Substitutions in a minibinder against an Actinomycetes (2Fe-2S)-binding protein

The target was a (2Fe-2S)-binding protein from Actinomycetes.

Target sequence: MTTTAVDLTRRLEDTEALDQLVGAVRPLADALVADPDRRDLLQGAWLGHALHPVLTDLPIGFWASAVTLDLVGGRDARGAAQRLVGLGLLTWLPTAVTGWAQWAATEKREQRVGLVHAVVNAGAMVGFAASWSARRRGDHARGVARGLASVAVLGVGGYLGGHLVEMRKSASGG

Starting binder sequence: MEEILDFADDILDDPDFQDVVREIFRDIFLGDDPDPDPDDLEETEEAFQSYMSFLRYLVAVLRQ

Predicted starting complex, target first:
């Protein structure tokens, strides 16, 4: 008996309806990696490993730390939490760019799951941007609430990212 | 697709958007300092401008 999360993610692999959206965004991803030197940079050839997973540590770490300070840091930590949310926002874009570069090199079933992963993570970024804006205005309570909701969305994105890693292991053998 | 990229350029040229991104950079690097060192102000503005240049470059790449 498979778990509900595994069943849902496997449905995404087989969801042909996503193919229209995949086809619509693929030219943008192809443009990103059209130059071989840029492709090798963004895909991590110089690192010997994929670059995108390394960069994901930055927004995840900054945003998790901001939420941690909201929960345990009290009033004195509010400025630090706000700065961490901002760092997550600024580091999110390079992370996303490398993700699309990696996505361009993947097969159709992985592209379906990867597309949903990208949309979920973009939603988390928008939520953290809204959190930052509320904190900047002095509305700490709303900033914290938006941060908590956004970290939950980020968790779903992380699960999908882990699934993508498992798909790559299966495709490459082992 | 050109319409999405035109919208992106409009956002990147929007002074309100630029002000938000600049404020994120100032918040990160300067915090609540009421009288920041002029060198730190210049470095913060340079970092902001580099980030905006990266965003504009990305849109240009996607138009290819």
């Amino acid at each position: 008996m498979t778990t509900t999360a595994v069943d849902l993610t496997r449905r995404l692999e087989d969801t042909e309806a996503l193919d229209q959206l995949v086809g619509a965004v693929r030219p943008l991803a192809d443009a990103l990696v059209a130059d071989p030197d840029r492709r090798d940079l963004l895909q991590g050839a110089w690192l010997g490993h994929a670059l995108h997973p390394v960069l994901t540590d930055l927004p995840i770490g900054f945003w998790a730390s901001a939420v941690t300070l909201d929960l345990v840091g009290g009033r004195d930590a509010r400025g630090a939490a706000q700065r961490l949310v901002g760092l997550g926002l600024l580091t999110w874009l390079p992370t996303a760019v490398t993700g699309w570069a990696q996505w361009a090199a993947t097969e159709k079933r992985e592209q379906r799951v990867g597309l949903v992963h990208a949309v979920v993570n973009a939603g988390a970024m928008v939520g953290f941007a809204a959190s930052w804006s509320a904190r900047r205005r002095g509305d700490h309570a709303r900033g914290v609430a938006r941060g908590l909701a956004s970290v939950a969305v980020l968790g779903v994105g992380g699960y999908l990212g882990g699934h993508l890693v498992e798909m790559r292991k299966s495709a490459s053998g082992g | 697709m050109e319409e999405i990229l035109d919208f992106a350029d409009d956002i990147l040229d929007d002074p309100d958007f630029q002000d938000v991104v600049r404020e994120i950079f100032r918040d990160i690097f300067l915090g609540d300092d009421p009288d920041p060192d002029p060198d730190d102000l210049e470095e913060t503005e340079e970092a902001f401008q580099s980030y905006m240049s990266f965003l504009r470059y990305l849109v240009a790449v996607l138009r290819q």

All complexes described here were modeled, so structures and binding outcomes alike are predictions rather than measurements.

The first mutant carried p.Glu3Ala, p.Phe29Leu, p.Val61Ala and p.Leu62Gln. In the starting binder, Glu3 had no steady contact, Phe29 grazed target Arg83, and Val61 and Leu62 rested on target Arg38 and Leu28, respectively. Within the binder, these changes decreased predicted affinity for the target. No reliable pose emerged, though trimming nonpolar surface from the end of helix 3 may have contributed.

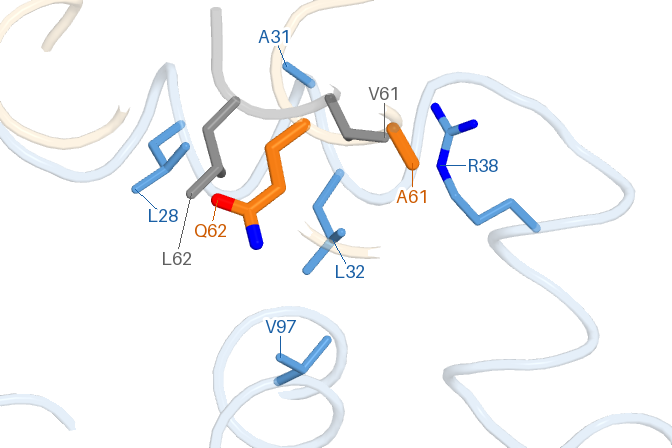
Binder p.Leu62Gln and p.Val61Ala near target Leu28 and Arg38, with old side chains gray, new ones orange and target residues blue. In every panel, a dashed line is a polar contact in that particular model; some don't hold up in repeat predictions, and the text doesn't count them.

Next came p.Tyr51Trp and p.Leu55Tyr in helix 3. Binder Tyr51 lay against target Leu90 and hydrogen-bonded to its backbone, while Leu55 met target Leu93. As a result of the pair, predicted affinity decreased. The binder could not be placed with confidence; possibly the larger rings fitted poorly, or the Tyr51 hydroxyl was missed.

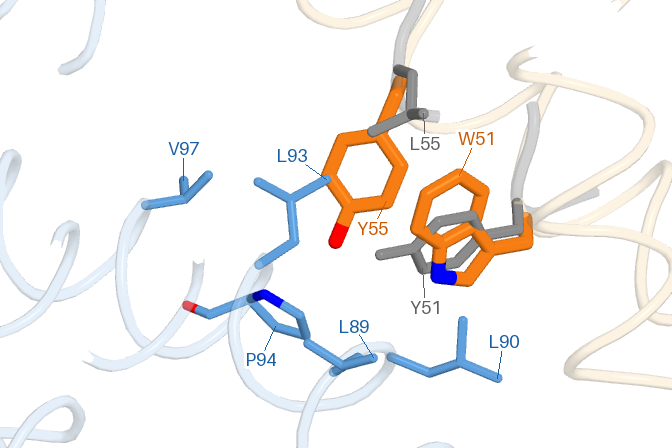
Binder p.Tyr51Trp and p.Leu55Tyr beside target Leu90 and Leu93.

The substitutions p.Glu23Trp and p.Leu62Gly replaced a helix 2 glutamate salt-bridged to target Arg136 and the leucine on target Leu28. Compared with the working design, still the starting sequence, this binder showed a large loss of predicted affinity. Its pose was uncertain, but tryptophan cannot form a salt bridge and glycine offers no side chain for packing, so either could have mattered.

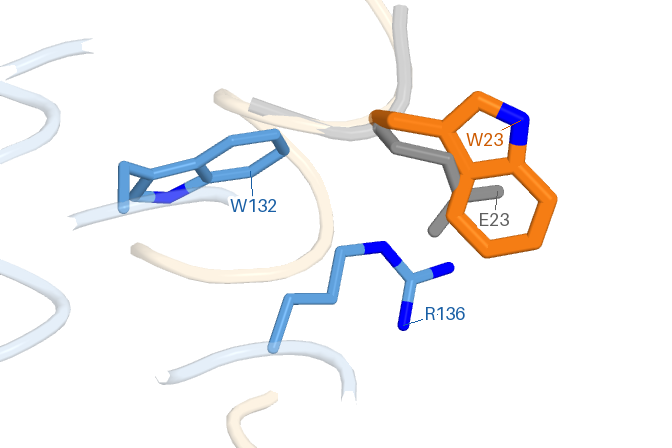
Binder p.Glu23Trp with target Trp132 and Arg136.

Another mutant paired p.Phe25Gly with p.Phe54Asn. Binder Phe25 leaned on target Leu90, whereas Phe54 had no consistent partner. The prediction for this pair was that binding went down. There was no dependable complex to inspect, although removing both rings might have loosened the binder's own core as well as the interface.

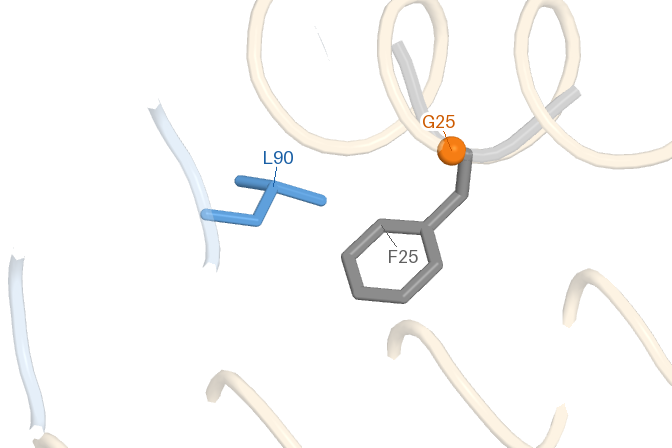
Binder p.Phe25Gly next to target Leu90.

The set p.Met1Glu, p.Phe25Tyr, p.Tyr51Lys and p.Val61Trp changed the residue touching target Leu28 at the binder's N terminus, both aromatics on target Leu90, and the valine on target Arg38. Together these changes sharply decreased the binder's computed affinity. No convincing pose was found. Putting charges beside target leucines was one plausible cost, and the bulk of tryptophan another.

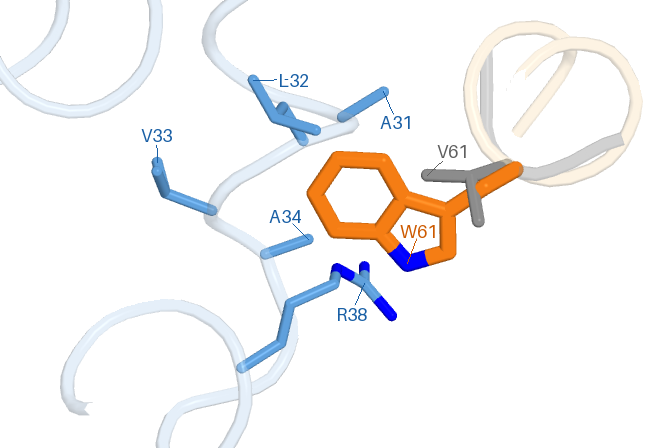
Binder p.Val61Trp, laid onto the earlier design's pose, near target Ala31, Leu32 and Arg38.

Then p.Phe25Tyr was combined with p.Gly31Gln, altering the ring on target Leu90 and a loop glycine that just reached target Arg83. As a result, expected affinity fell. The placement was again unreliable. A hydroxyl in a nonpolar spot or a less flexible loop might have been responsible.

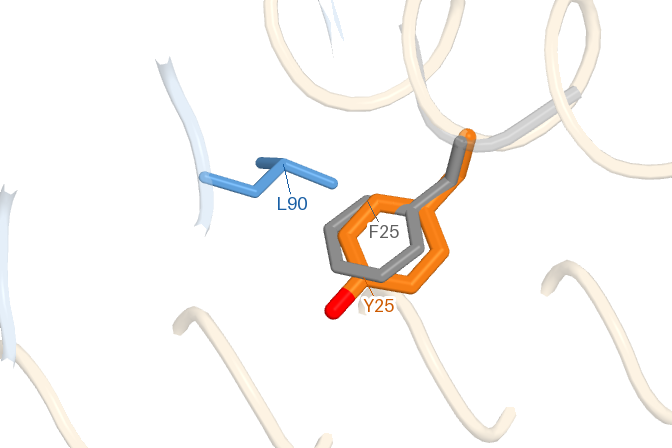
Binder p.Phe25Tyr beside target Leu90.

The following mutant carried p.Ile24Val, p.Asp27Ala, p.Phe29Tyr and p.Tyr57Trp. Binder Ile24 nestled against target Gly86, Leu90 and Trp132, and Asp27 hydrogen-bonded to target Gln82, with a backbone hydrogen bond to Arg83. Binder Phe29 and Tyr57 only brushed target Arg83 and Arg38, respectively. Against the working design, the mutant showed a large predicted loss of affinity. With no trustworthy pose, reduced packing and hydrogen bonding along helix 2 remained only a likely explanation.

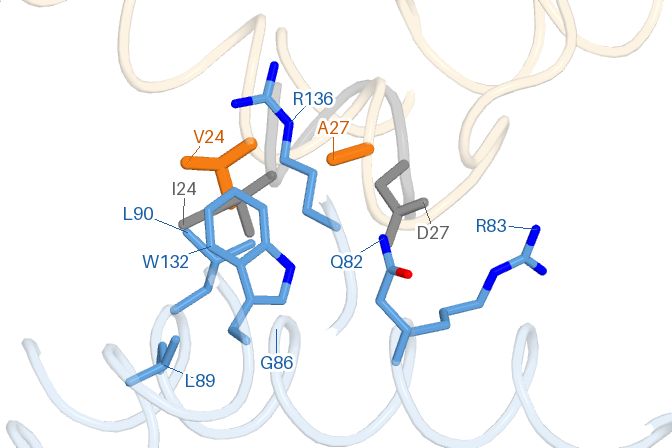
Binder p.Asp27Ala and p.Ile24Val with target Gln82, Arg83, Gly86, Leu90 and Trp132.

In helix 2, p.Glu23Asp and p.Ile28Val each removed one carbon. Binder Glu23 had paired with target Arg136, and Ile28 had covered target Gly86, Leu87 and Leu90 while making a backbone hydrogen bond to Arg83. Here the prediction was that binding went up greatly, and this became the working design. Binder Asp23 kept the salt bridge and also lay against target Trp132, while Val28 kept the old contacts except target Leu90. The unchanged binder Asp27 gained packing against target Trp132 and Arg136, and a salt bridge to the latter. The shorter side chains probably let the helix settle closer, though neither substitution was tested alone.

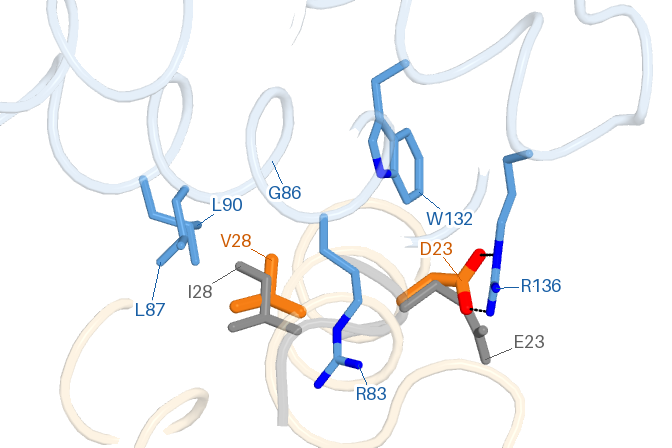
Binder p.Ile28Val and p.Glu23Asp with target Gly86, Leu87, Trp132 and Arg136.

Onto that design went p.Phe25His, p.Asp27Leu, p.Tyr51Glu and p.Leu62Pro. Binder Asp27 had been bonded to target Gln82, Arg83, Trp132 and Arg136, while the other three sat on target leucines. These changes greatly decreased the binder's modeled affinity. No pose was well supported, but leucine could not replace the carboxylate's bonds, the nonpolar contacts probably suffered, and proline may have distorted the end of helix 3.

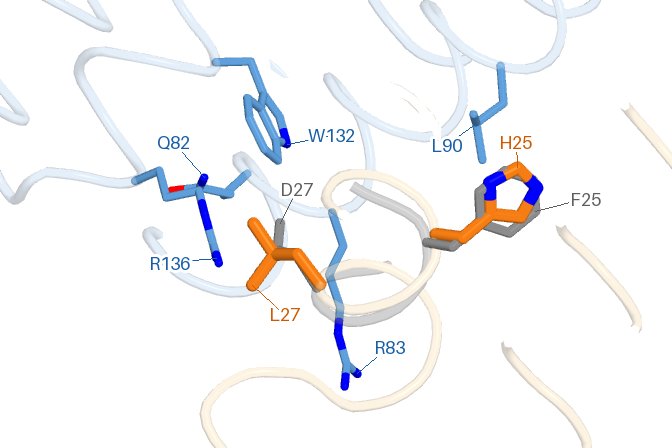
Binder p.Asp27Leu and p.Phe25His near target Gln82, Leu90, Trp132 and Arg136.

The combination p.Asp23Tyr, p.Asp27Phe, p.Leu30Thr and p.Leu62Tyr replaced both aspartates paired with target Arg136, a leucine skimming target Arg83 and the leucine on target Leu28. As a result, predicted affinity dropped steeply. The complex was poorly defined, and taking both acidic partners from target Arg136 seemed a likely contributor.

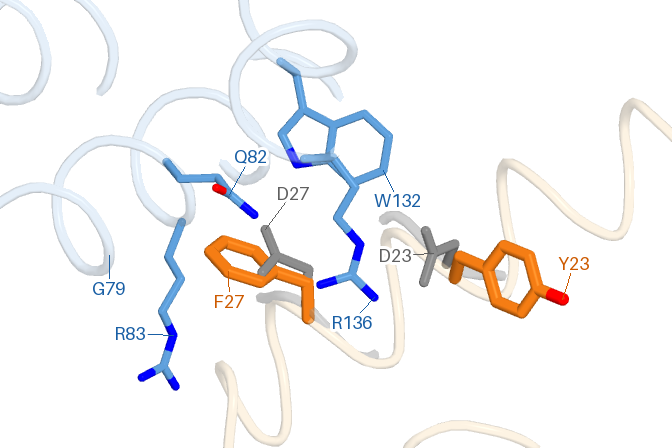
Binder p.Asp27Phe and p.Asp23Tyr, laid onto the earlier design's pose, with target Gln82, Trp132 and Arg136.

With p.Met1Ser and p.Leu58Gln, the residues exchanged were those resting on target Leu28 and Val97, respectively. Relative to the working design, this binder showed a loss of computed affinity. Its Ser1 scarcely reached target Leu28, and Gln58 only grazed target Leu32 and Val97. Binder Leu62 picked up target Leu32, but the working design's contact from Phe54 to target Leu93 and hydrogen bond from Tyr57 to target Arg38 disappeared. A polar amide probably suited this greasy patch poorly.

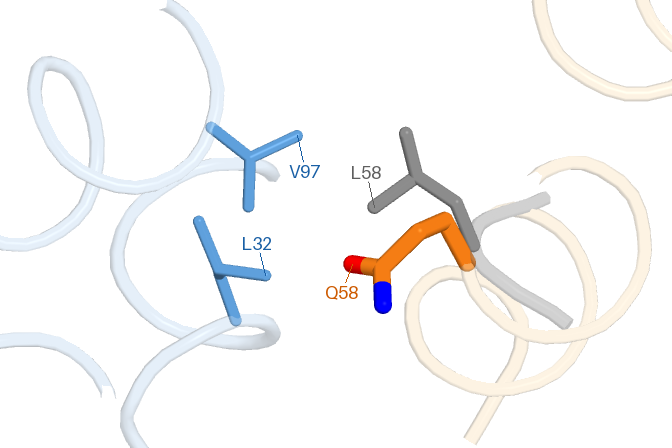
Binder p.Leu58Gln with target Leu32 and Val97.

The pair p.Leu58Phe and p.Val61Glu altered the leucine on target Val97 and the valine against target Leu32 and Arg38. The call for this mutant was that predicted binding went far down. Yet binder Phe58 reached target Leu32, Arg38, Leu42 and Val97, Glu61 formed a salt bridge with target Arg38, and Leu62 added target Ala31 and Leu32. These local gains did not explain the result. Elsewhere, binder Asp23, Asp27 and Phe54 lost their packing against target Trp132, Arg136 and Leu93, respectively, suggesting that the binder had shifted to accommodate the new side chains.

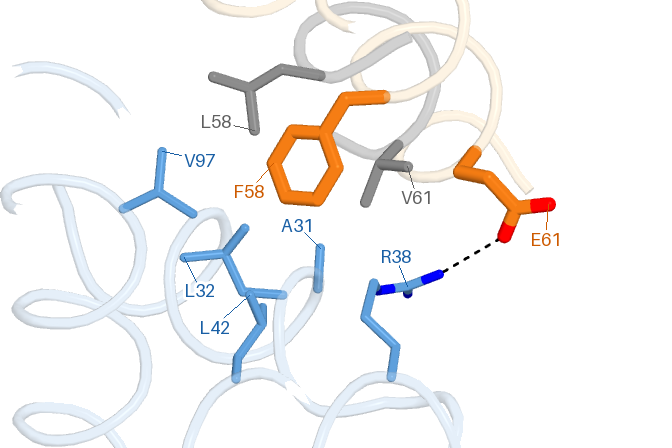
Binder p.Leu58Phe and p.Val61Glu among target Leu32, Arg38, Leu42 and Val97.

Another mutant combined p.Met1Ser, p.Ser50Ala, p.Ser53Ala and p.Leu62Met. Binder Met1 and Leu62 both touched target Leu28, while the helix 3 serines had no lasting target contact. Within the binder, these changes increased predicted affinity, and all were carried into the working design. Binder Ser1 made a backbone-to-backbone hydrogen bond with target Ala24, Met62 spanned target Leu28 and Leu32, and Ile4 came onto target Leu28. The alanines still made no steady contact but may have stabilized their helix, and flexible methionine may have fitted the leucines better. No single substitution could be credited, and p.Met1Ser had also appeared in a mutant that fared worse.

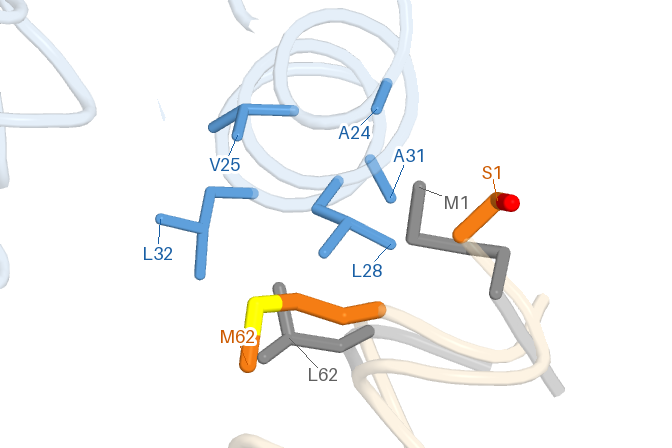
Binder p.Leu62Met and p.Met1Ser near target Ala24, Leu28 and Leu32.

On this background came p.Leu5Ile, p.Phe25Tyr, p.Leu30Asn and p.Gly31Ser. Binder Leu5 lay on target Leu28 and Phe25 on target Leu90; Leu30 and Gly31 brushed target Arg83, the glycine also grazing target Arg136. Compared with the working design, the mutant showed a large loss of expected affinity. Binder Ile5 and Tyr25 kept the same partners, Asn30 had none, and Ser31 just reached target Arg83. However, binder Asp27 lost its backbone hydrogen bond to target Arg83 and its packing against Arg136, and binder Tyr51 no longer packed against target Leu90. Helix 2 may have been reseated. Every mutant containing Tyr25 fared worse, though always with other substitutions present.

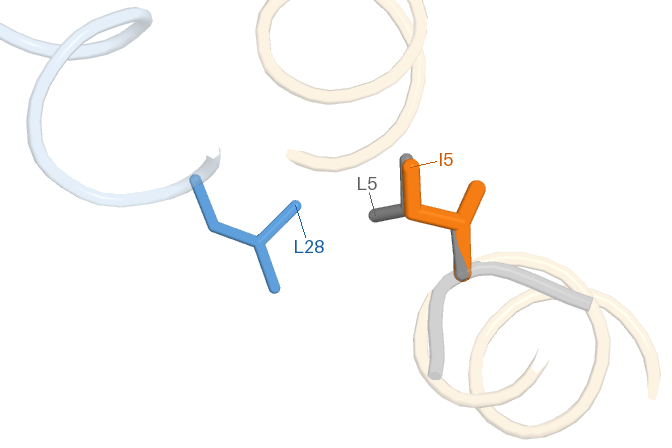
Binder p.Leu5Ile beside target Leu28.

The substitutions p.Leu5Val and p.Ile24Lys replaced the leucine on target Leu28 and the isoleucine tucked against target Gly86, Leu90 and Trp132. As a result, modeled affinity decreased sharply. No credible pose remained, and burying a lysine charge in that nonpolar site was a plausible cause.

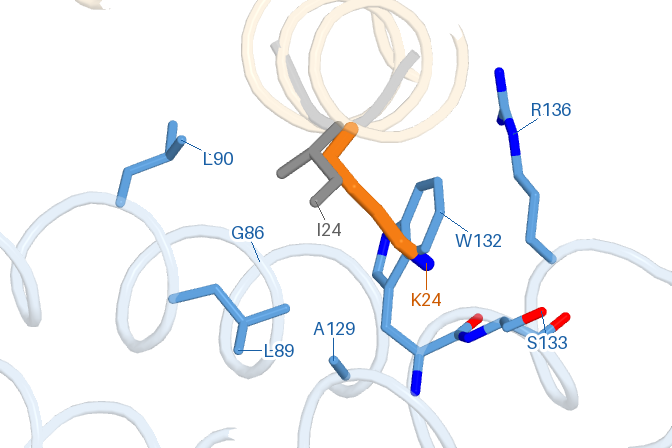
Binder p.Ile24Lys, laid onto the earlier design's pose, with target Gly86, Leu90 and Trp132.

Then p.Leu58Gln was paired with p.Val61Ala, changing the leucine on target Val97 and the valine on target Leu32 and Arg38. The prediction was that binding went far down. Binder Gln58 only skimmed target Leu32, Arg38 and Leu42, and Ala61 hardly reached target Arg38. Although binder Met62 added target Ala31, Phe54 lost target Leu93 and Tyr57 lost its hydrogen bond to target Arg38. Both losses had occurred in the earlier Gln58 mutant, suggesting that Leu58 helped seat helix 3.

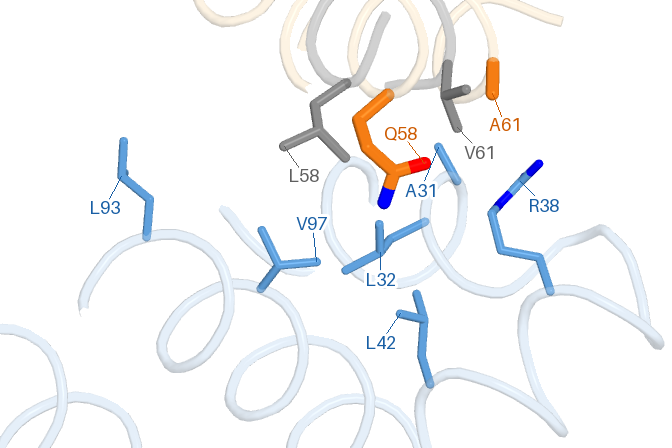
Binder p.Leu58Gln and p.Val61Ala near target Leu32, Arg38, Leu42 and Val97.

The best design overall carried p.Met1Ser, p.Glu23Asp, p.Ile28Val, p.Ser50Ala, p.Ser53Ala and p.Leu62Met. It was predicted to bind far better than the start, with a confidently modeled interface.

Final binder sequence: SEEILDFADDILDDPDFQDVVRDIFRDVFLGDDPDPDPDDLEETEEAFQAYMAFLRYLVAVMRQ

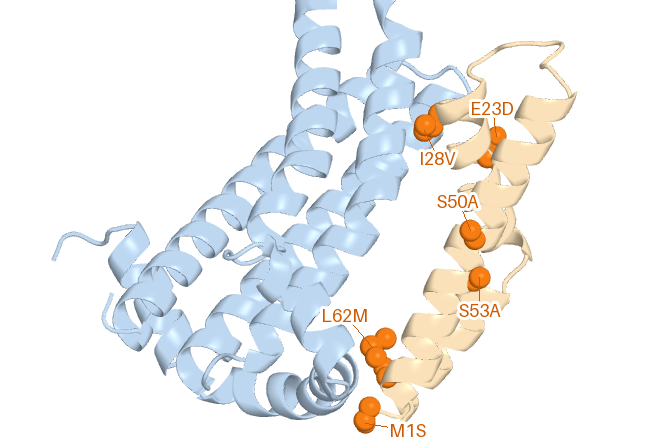
The whole final complex, with the target pale blue, the binder pale orange and side chains that differ from the start as orange spheres.

Against this target, the predictions favored short acids beside compact nonpolar residues on binder helix 2. Aspartates at 23 and 27 engaged target Arg136 and Trp132, with Asp27 also bonding to target Gln82 and Arg83. Binder Ile24, Phe25 and Val28 together covered target Gly86, Leu87 and Leu90.

On helix 3, they favored tyrosines at 51 and 57 for hydrogen bonds to the target's Leu90 backbone and Arg38, with binder Phe54 and Leu55 on target Leu93. Medium-sized nonpolar side chains at binder positions 58, 61 and 62 suited target Val97, Leu32 and Leu28. Binder Ile4 and Leu5 added packing against target Leu28, and the Ser1 backbone bonded to target Ala24.

Since substitutions always came in groups, the cautions are inferences. The predictions argued against removing the binder's acids at 23 and 27, placing charges, polar amides or glycine at its nonpolar contacts, and enlarging the contact residues of helix 3. Extra local contacts, even a salt bridge, did not improve predicted binding when packing elsewhere was lost.